User: The target, an ArsR family transcriptional regulator from Actinomycetes, has this sequence: MVVDELPCEDEQTDLLFHALADATRRDIVRRVLVQEASVSALAAHYAMSFAAVQKHVAVLERAHLVVKQRRGREQIVHGHVDALRRAARLLAALEELWRGRADRMAAVLAELDPDGGTPPDAPAPPAAPDGVPA

The starting minibinder is: SISIKSAIKILDKADSYLDEFSKYLKKHKKSGISSVEDFFKEAQKDKKARKVFEDLIFFVKGLELLERAKNS

Structure prediction before any mutation:
Amino acid sequence: MVVDELPCEDEQTDLLFHALADATRRDIVRRVLVQEASVSALAAHYAMSFAAVQKHVAVLERAHLVVKQRRGREQIVHGHVDALRRAARLLAALEELWRGRADRMAAVLAELDPDGGTPPDAPAPPAAPDGVPA
Amino acid sequence: SISIKSAIKILDKADSYLDEFSKYLKKHKKSGISSVEDFFKEAQKDKKARKVFEDLIFFVKGLELLERAKNS
């Protein structure tokens, strides 16, 4: 299991971000992690053409989020467990790097906005982006 | 371990926030953002980008939890 590799892993991370940018692809991953499904079944479920589903699955497969395997005459899609764990570890590492830099930025922003800063884990107000009142 | 219901709730919450993520990536792909480092730099400069990045992480953690719950 090779998860500590540095710059050459960035292309795979970019593929992961791209793959999860689409709501249908996110839902496909959720579904096939619970229960594998044929491309035909996914097409019926999403009311999409077979070709459209195959395009989504190909993007997910390039990102290593799913595996497509032939079973008889069907193409079966199932979740890729090891790749998902690698993706989770990679994103956690990126978050750690981001938090280190963001702590300095948050201190600066707190000096400009005396509302005391909402804790990061608290739900944000739904009204407007976090910012200074007018 | 967590239940499948709890994992689904996490994914549903993350998914409701990630519509902005898809718009953000489309915008940044057009403007030349093509790598995680570029996205990370934007997340440090922009609270919207930071929120989007955090929502993606939350979603991926939700997927991991769902996989674990399914296999338990």

Where do they meet?

Model: The binder's three helices cover a mostly helical site. The target offers nonpolar side chains, including Phe17, Leu20, Val29, Leu33, Leu84, Leu91, Leu94 and Trp98, and charged ones, including Asp10, Asp14, Arg26, Arg30 and Glu95. All structures and outcomes here are computed, with no experiment to confirm them.

User: Take the starting design as the template, the best so far. With its Ala43 changed to Thr, does it attach better?

Model: No, it is predicted to attach about as before. Either side chain only grazes target Trp98. The pose shifts, and binder Phe40 leaves target Leu97 and Arg101.

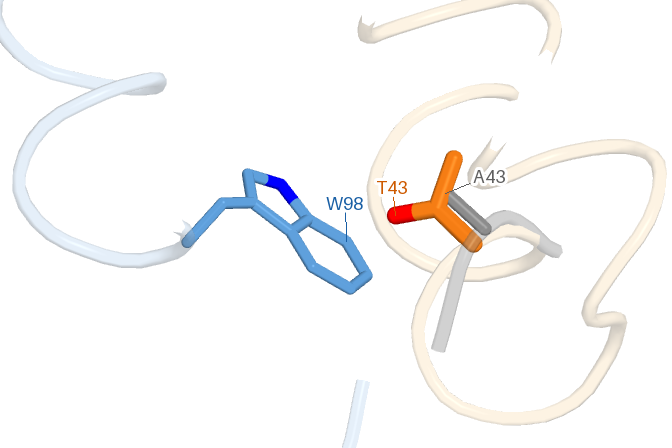
Binder Ala43 to Thr near Trp98, with the old side chain gray, the new one orange and target residues blue. In every panel, a dashed line is a polar contact in that particular model; the text counts only contacts that most of the models share.

User: Would Val60 to Gln with Glu67 to Thr bind better or worse?

Model: Worse, by prediction, with no reliable pose. Val60 sits against target Ala87, Ala88 and Leu91, while Glu67 touches target Leu33 and Val81 and pairs with Arg85. Burying a polar amide or removing the charge pair could each be responsible.

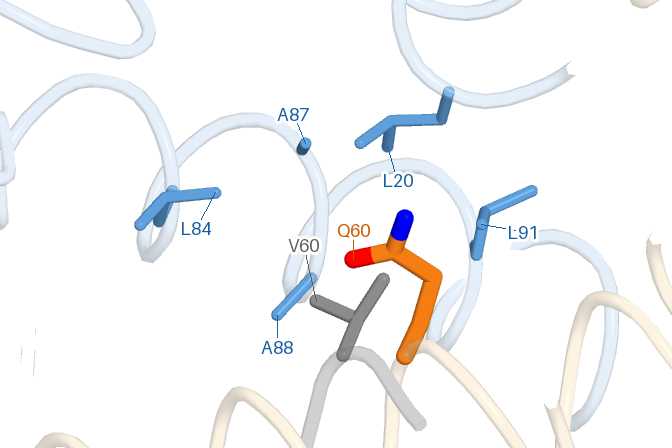
Binder Val60 to Gln among target Leu20, Leu84, Ala87, Ala88 and Leu91.

User: Does Glu54 to Phe sacrifice binding strength?

Model: No, predicted strength is preserved. Glu54 hardly reaches target Trp98, whereas the ring lies against both Trp98 and Glu95. The pose moves and binder Phe40 loses target Arg101, perhaps offsetting the gain.

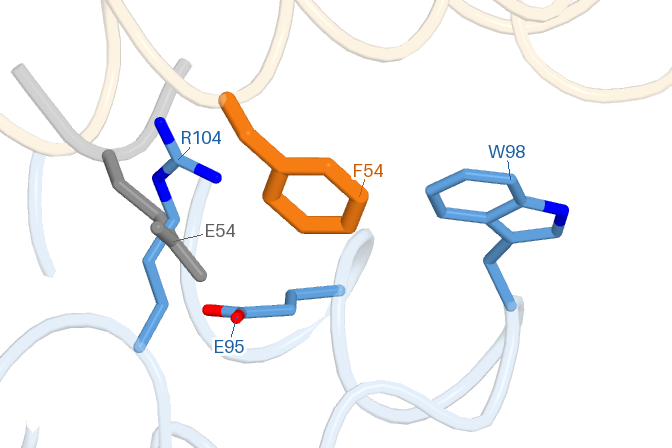
Binder Glu54 to Phe beside target Glu95, Trp98 and Arg104.

User: How would Glu42 to Ile with Leu56 to Ile change engagement?

Model: Modelled engagement is essentially unchanged. Position 42 makes no lasting target contact either way. Ile56 keeps target Phe17 but gives up Leu20, so a similar hydrophobic side chain seems adequate.

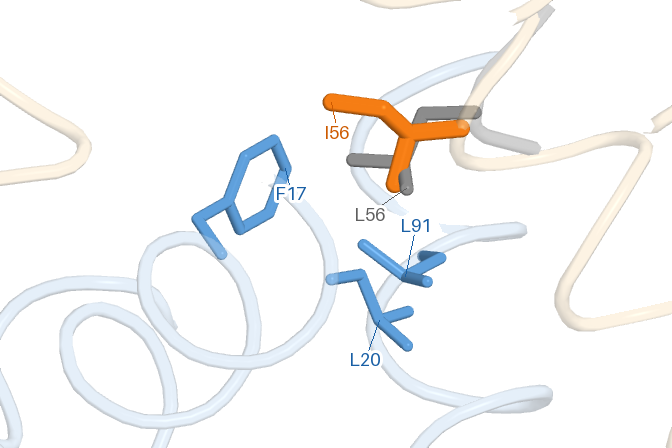
Binder Leu56 to Ile near target Phe17, Leu20 and Leu91.

User: After Phe39 to Tyr, does the binder attach better?

Model: No, the prediction is about the same. Both rings rest on target Phe17, and the hydroxyl finds no new partner.

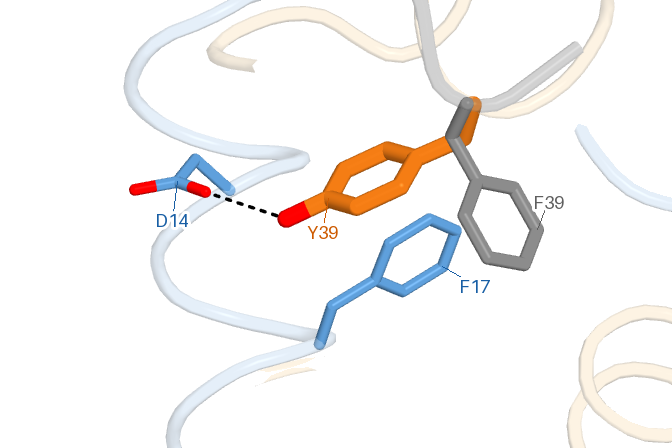
Binder Phe39 to Tyr beside target Asp14 and Phe17.

User: Would the Leu63 to His variant bind better or worse than the template?

Model: It is predicted to bind worse, and its placement is uncertain. Leu63 nestles among target Val29, Arg30, Leu33 and Leu84, a largely greasy pocket that probably suits a polar ring poorly.

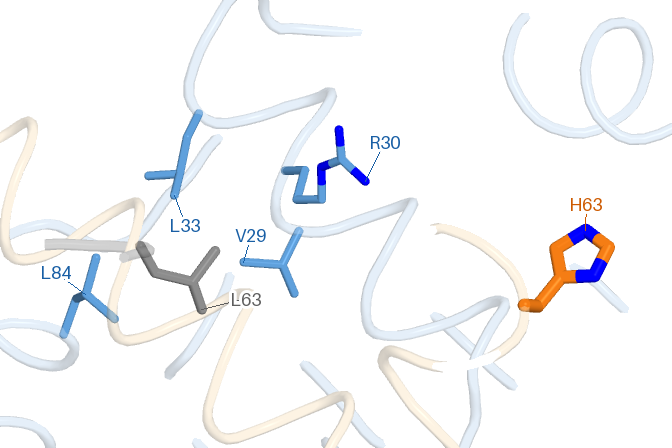
Binder Leu63 to His among target Val29, Arg30, Leu33 and Leu84.

User: Do Phe21 to Tyr and Glu54 to Asp together cost strength?

Model: No, computed strength holds. Phe21 covers target Phe17, Leu20 and Ala21, while Tyr21 merely brushes Phe17 in a shifted pose, and binder Leu25 loses target Ala21. Position 54 still only skims target Trp98. The contacts do not explain why these losses are tolerated.

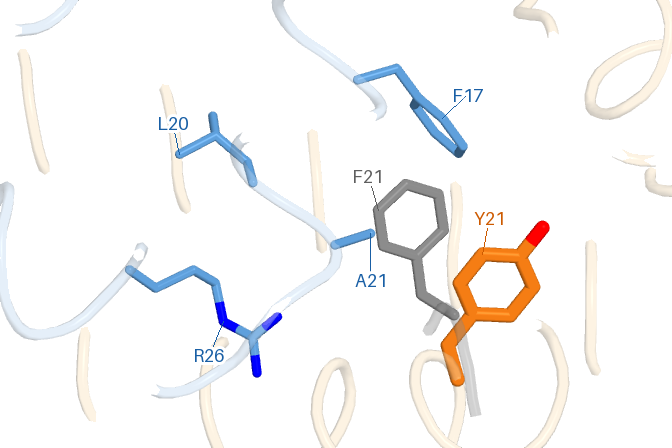
Binder Phe21 to Tyr near target Phe17, Leu20, Ala21 and Arg26.

User: What do Asp12 to Asn and Leu18 to Asp do to engagement?

Model: They leave predicted engagement about level. Position 12 loses its salt bridge with target Arg30, and position 18 nearly lets go of target Arg26. Binder Glu67 also loses its pairing with target Arg85, though binder Phe53 gains target Trp98. Those salt bridges appear dispensable here.

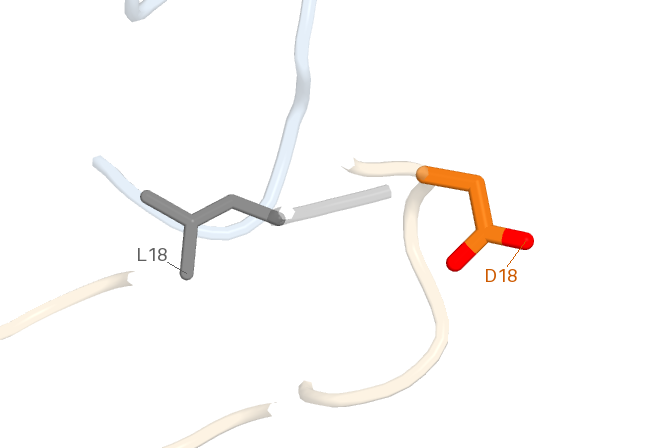
Binder Leu18 to Asp, with no target residue near enough to draw.

User: Does Ala43 to Val improve attachment?

Model: No, it is expected to attach much as before. Valine makes fuller contact with target Trp98, but binder Phe40 loses target Leu97 and Arg101, as with threonine. A branched side chain here seems to trade one contact for others.

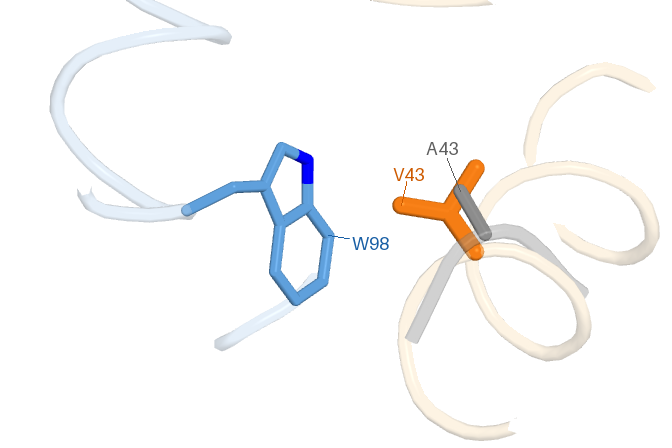
Binder Ala43 to Val beside target Trp98.

User: Is Glu54 to Asp alone better or worse?

Model: Neither, in the prediction. The shorter acid loses an already faint contact with target Trp98, suggesting this position contributes little.

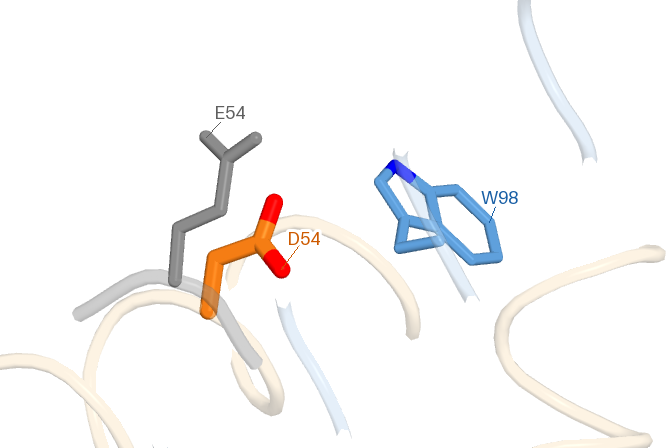
Binder Glu54 to Asp near target Trp98.

User: Does Phe59 to Leu give up strength?

Model: Yes, predicted strength drops, and no dependable pose emerges. Phe59 lies against target Leu20 and Arg26. Leucine is still hydrophobic, but may lack the flat face that fits there.

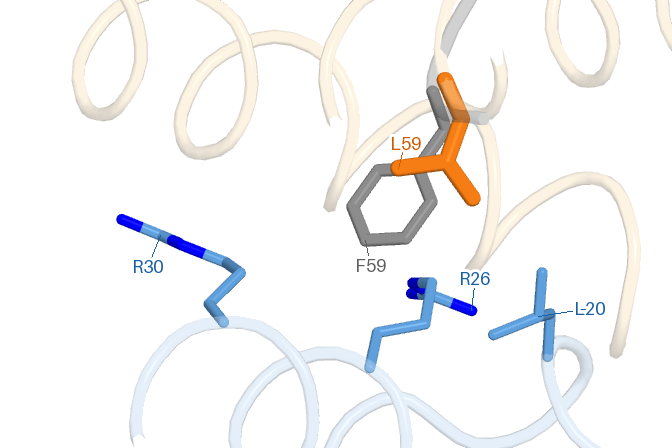
Binder Phe59 to Leu near target Leu20, Arg26 and Arg30.

User: How would Leu25 to Tyr change engagement?

Model: It greatly strengthens predicted engagement, and this variant becomes the template. Tyrosine keeps leucine's contacts with target Phe17 and Ala21 and extends to His18. The pose shifts, and binder Ser22 gains a hydrogen bond to target Arg26. The broader ring and the new seating may both contribute.

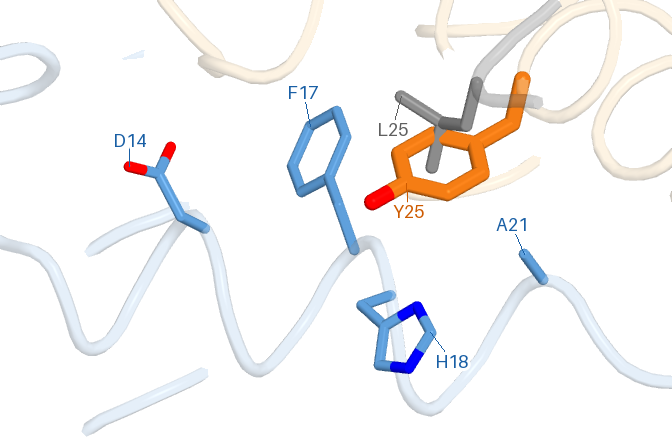
Binder Leu25 to Tyr beside target Asp14, Phe17, His18 and Ala21.

User: With Leu18 to Met, does the binder attach better?

Model: Yes, it is predicted to attach better, so Met18 joins the template. Both side chains lean on target Arg26, and the only new feature is binder Arg50 nearing the like-charged target Arg99. Flexible methionine may fit more comfortably, but the contacts do not account for the gain.

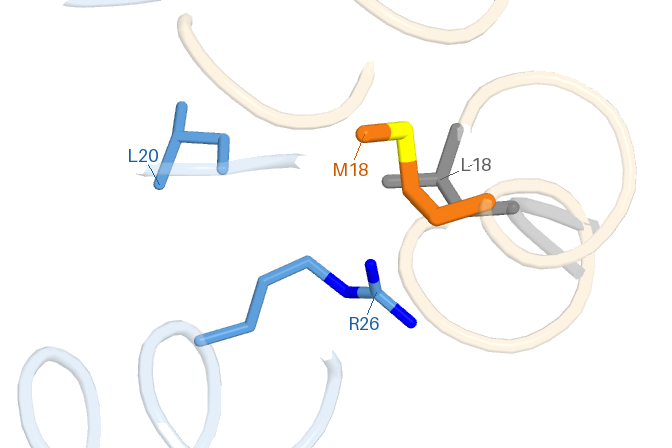
Binder Leu18 to Met near target Leu20 and Arg26.

User: Would Leu66 to Phe bind better or worse?

Model: Worse, as modelled. Leu66 touches target Arg30, Leu33 and Val34, and the ring keeps only the latter two. Binder Leu11 also loses Arg30, although binder Asp15 and Phe59 pick it up. The bulkier ring may disturb the fit around that arginine.

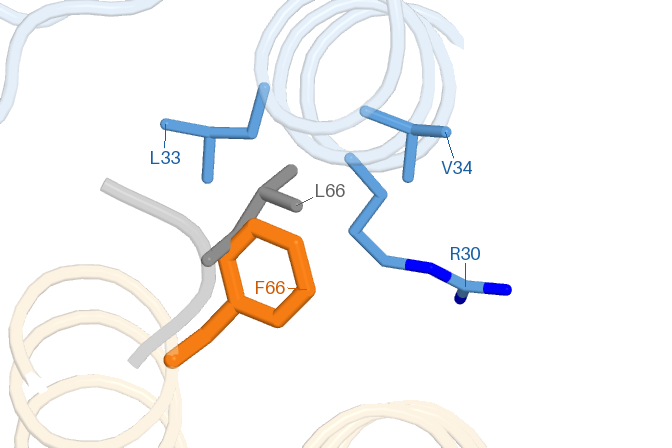
Binder Leu66 to Phe beside target Arg30, Leu33 and Val34.

User: Does Leu56 to Glu sacrifice strength?

Model: Yes, the predicted loss is large, with no trustworthy pose. In this template Leu56 sits against target Phe17, Leu20 and Leu91. Isoleucine is tolerated earlier, so the likely problem is burying a charge on a nonpolar surface.

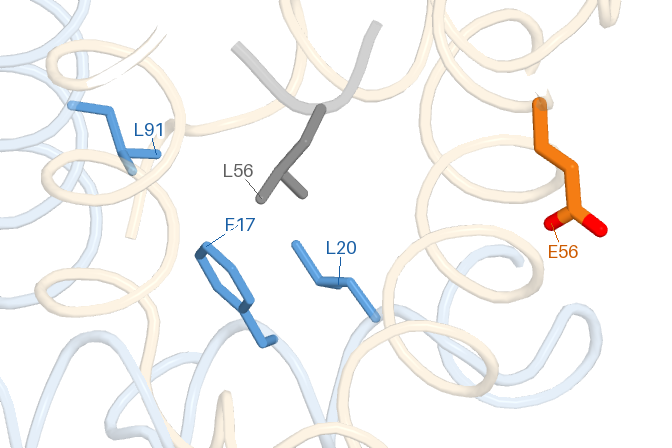
Binder Leu56 to Glu among target Phe17, Leu20 and Leu91.

User: How does Leu63 to Lys affect engagement?

Model: It sharply weakens predicted engagement and leaves the pose unresolved. Leu63 is surrounded by target Val29, Leu33 and Leu84. Together with the histidine result, this suggests the pocket disfavors polar and charged groups.

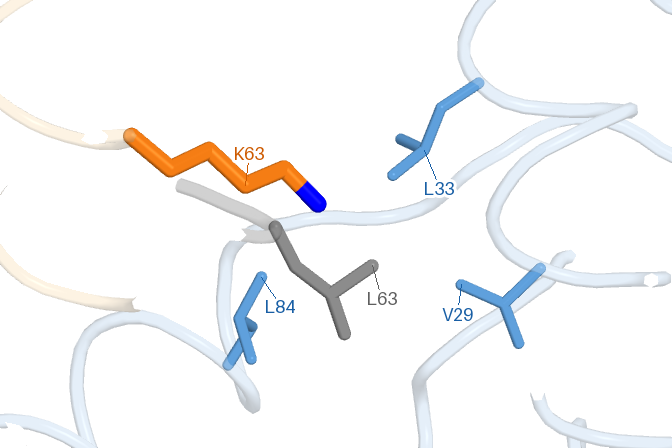
Binder Leu63 to Lys among target Val29, Leu33 and Leu84.

User: Do Phe53 to Val and Leu66 to Phe together make it attach better?

Model: No, it is expected to attach less well. Phe53 spans target Phe17 and Leu94, whereas valine touches Trp98 instead. Phe66 again misses target Arg30. Since Phe66 is unfavorable alone, valine's share is unclear.

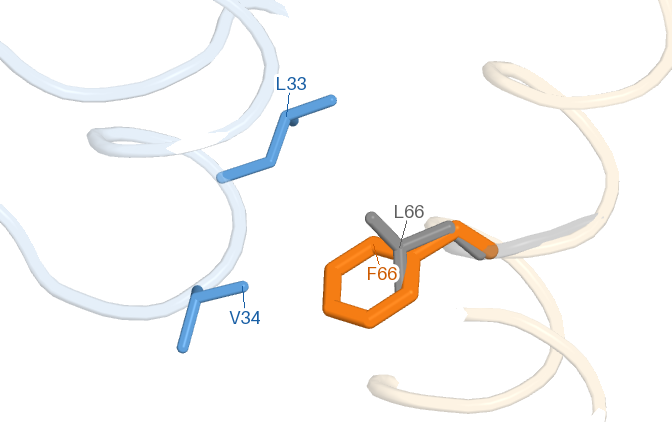
Binder Leu66 to Phe next to target Leu33 and Val34.

User: Would His28 to Leu with Val36 to Ser bind better or worse?

Model: Better, by prediction, and the template takes both. Position 28 has no lasting target contact either way. Val36 rests on target Asp10, Thr13 and Phe17, with a backbone hydrogen bond to Asp14. Ser36 instead hydrogen bonds to Asp10 and Thr13, and binder Tyr25 gains a hydrogen bond to target Asp14. A small hydroxyl plausibly suits this polar edge, but neither substitution is tested alone.

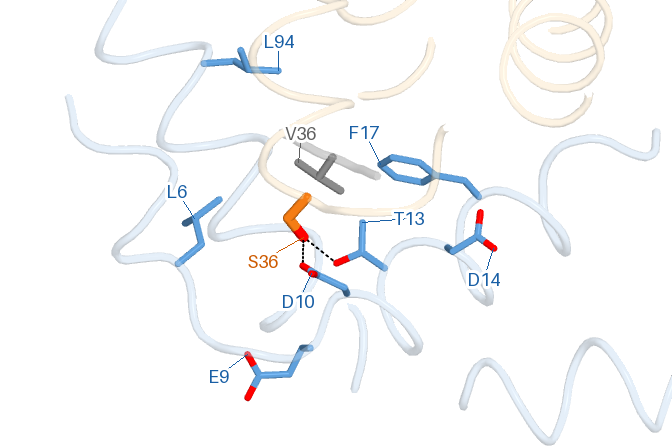
Binder Val36 to Ser near target Asp10, Thr13, Asp14 and Phe17.

User: Does Phe59 to Trp cost strength?

Model: Yes, computed strength falls. Tryptophan keeps target Leu20 and Arg26 and adds Val29, but the pose shifts. Binder Ser36 loses its hydrogen bond to target Thr13, and binder Ile8 leaves target Val34. With leucine also unfavorable, this spot seems sized for phenylalanine.

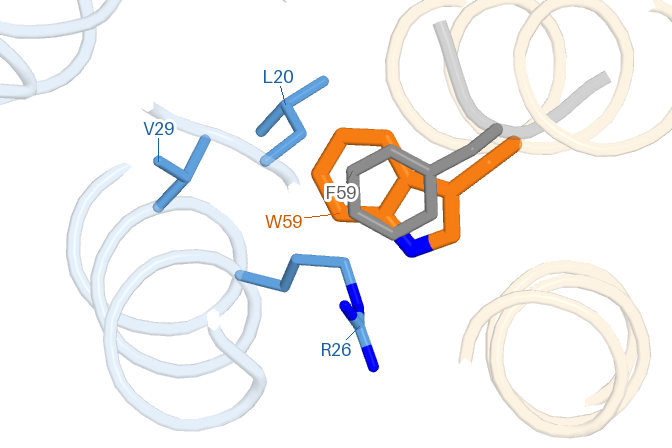
Binder Phe59 to Trp beside target Leu20, Arg26 and Val29.

User: Which design is best overall?

Model: The one carrying Leu18 to Met, Leu25 to Tyr, His28 to Leu and Val36 to Ser. It is predicted to bind far better than the start, with a confidently modelled interface. Its sequence is: SISIKSAIKILDKADSYMDEFSKYYKKLKKSGISSSEDFFKEAQKDKKARKVFEDLIFFVKGLELLERAKNS

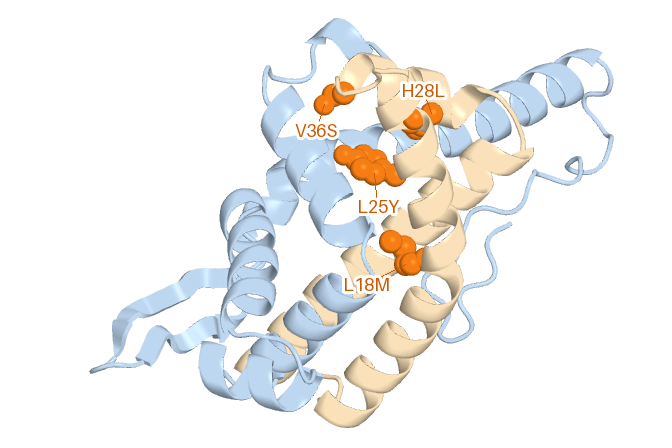
The final complex, with the target pale blue, the binder pale orange and the substituted side chains as orange spheres.

User: What does this target want from a binder?

Model: The predictions favor a closely fitted nonpolar core on the binder's third helix: leucine or isoleucine at 56 against target Phe17, phenylalanine at 59 against target Leu20 and Arg26, leucine at 63 by target Val29 and Leu84, and leucine at 66 by target Arg30, Leu33 and Val34. Binder Phe53 and Val60 belong to that core too, though their evidence comes only from paired substitutions.

Around it, they favor tyrosine at 25, covering target Phe17, His18 and Ala21 and hydrogen bonding to Asp14, and methionine at 18 against target Arg26. Serine at 36, facing target Asp10 and Thr13, is favored in combination with binder Leu28. Binder positions 43 and 54 tolerate several side chains without gain.

They disfavor charge at 56, polar or charged groups at 63, a smaller or larger side chain at 59, and phenylalanine at 66, even where the extra bulk makes new contacts.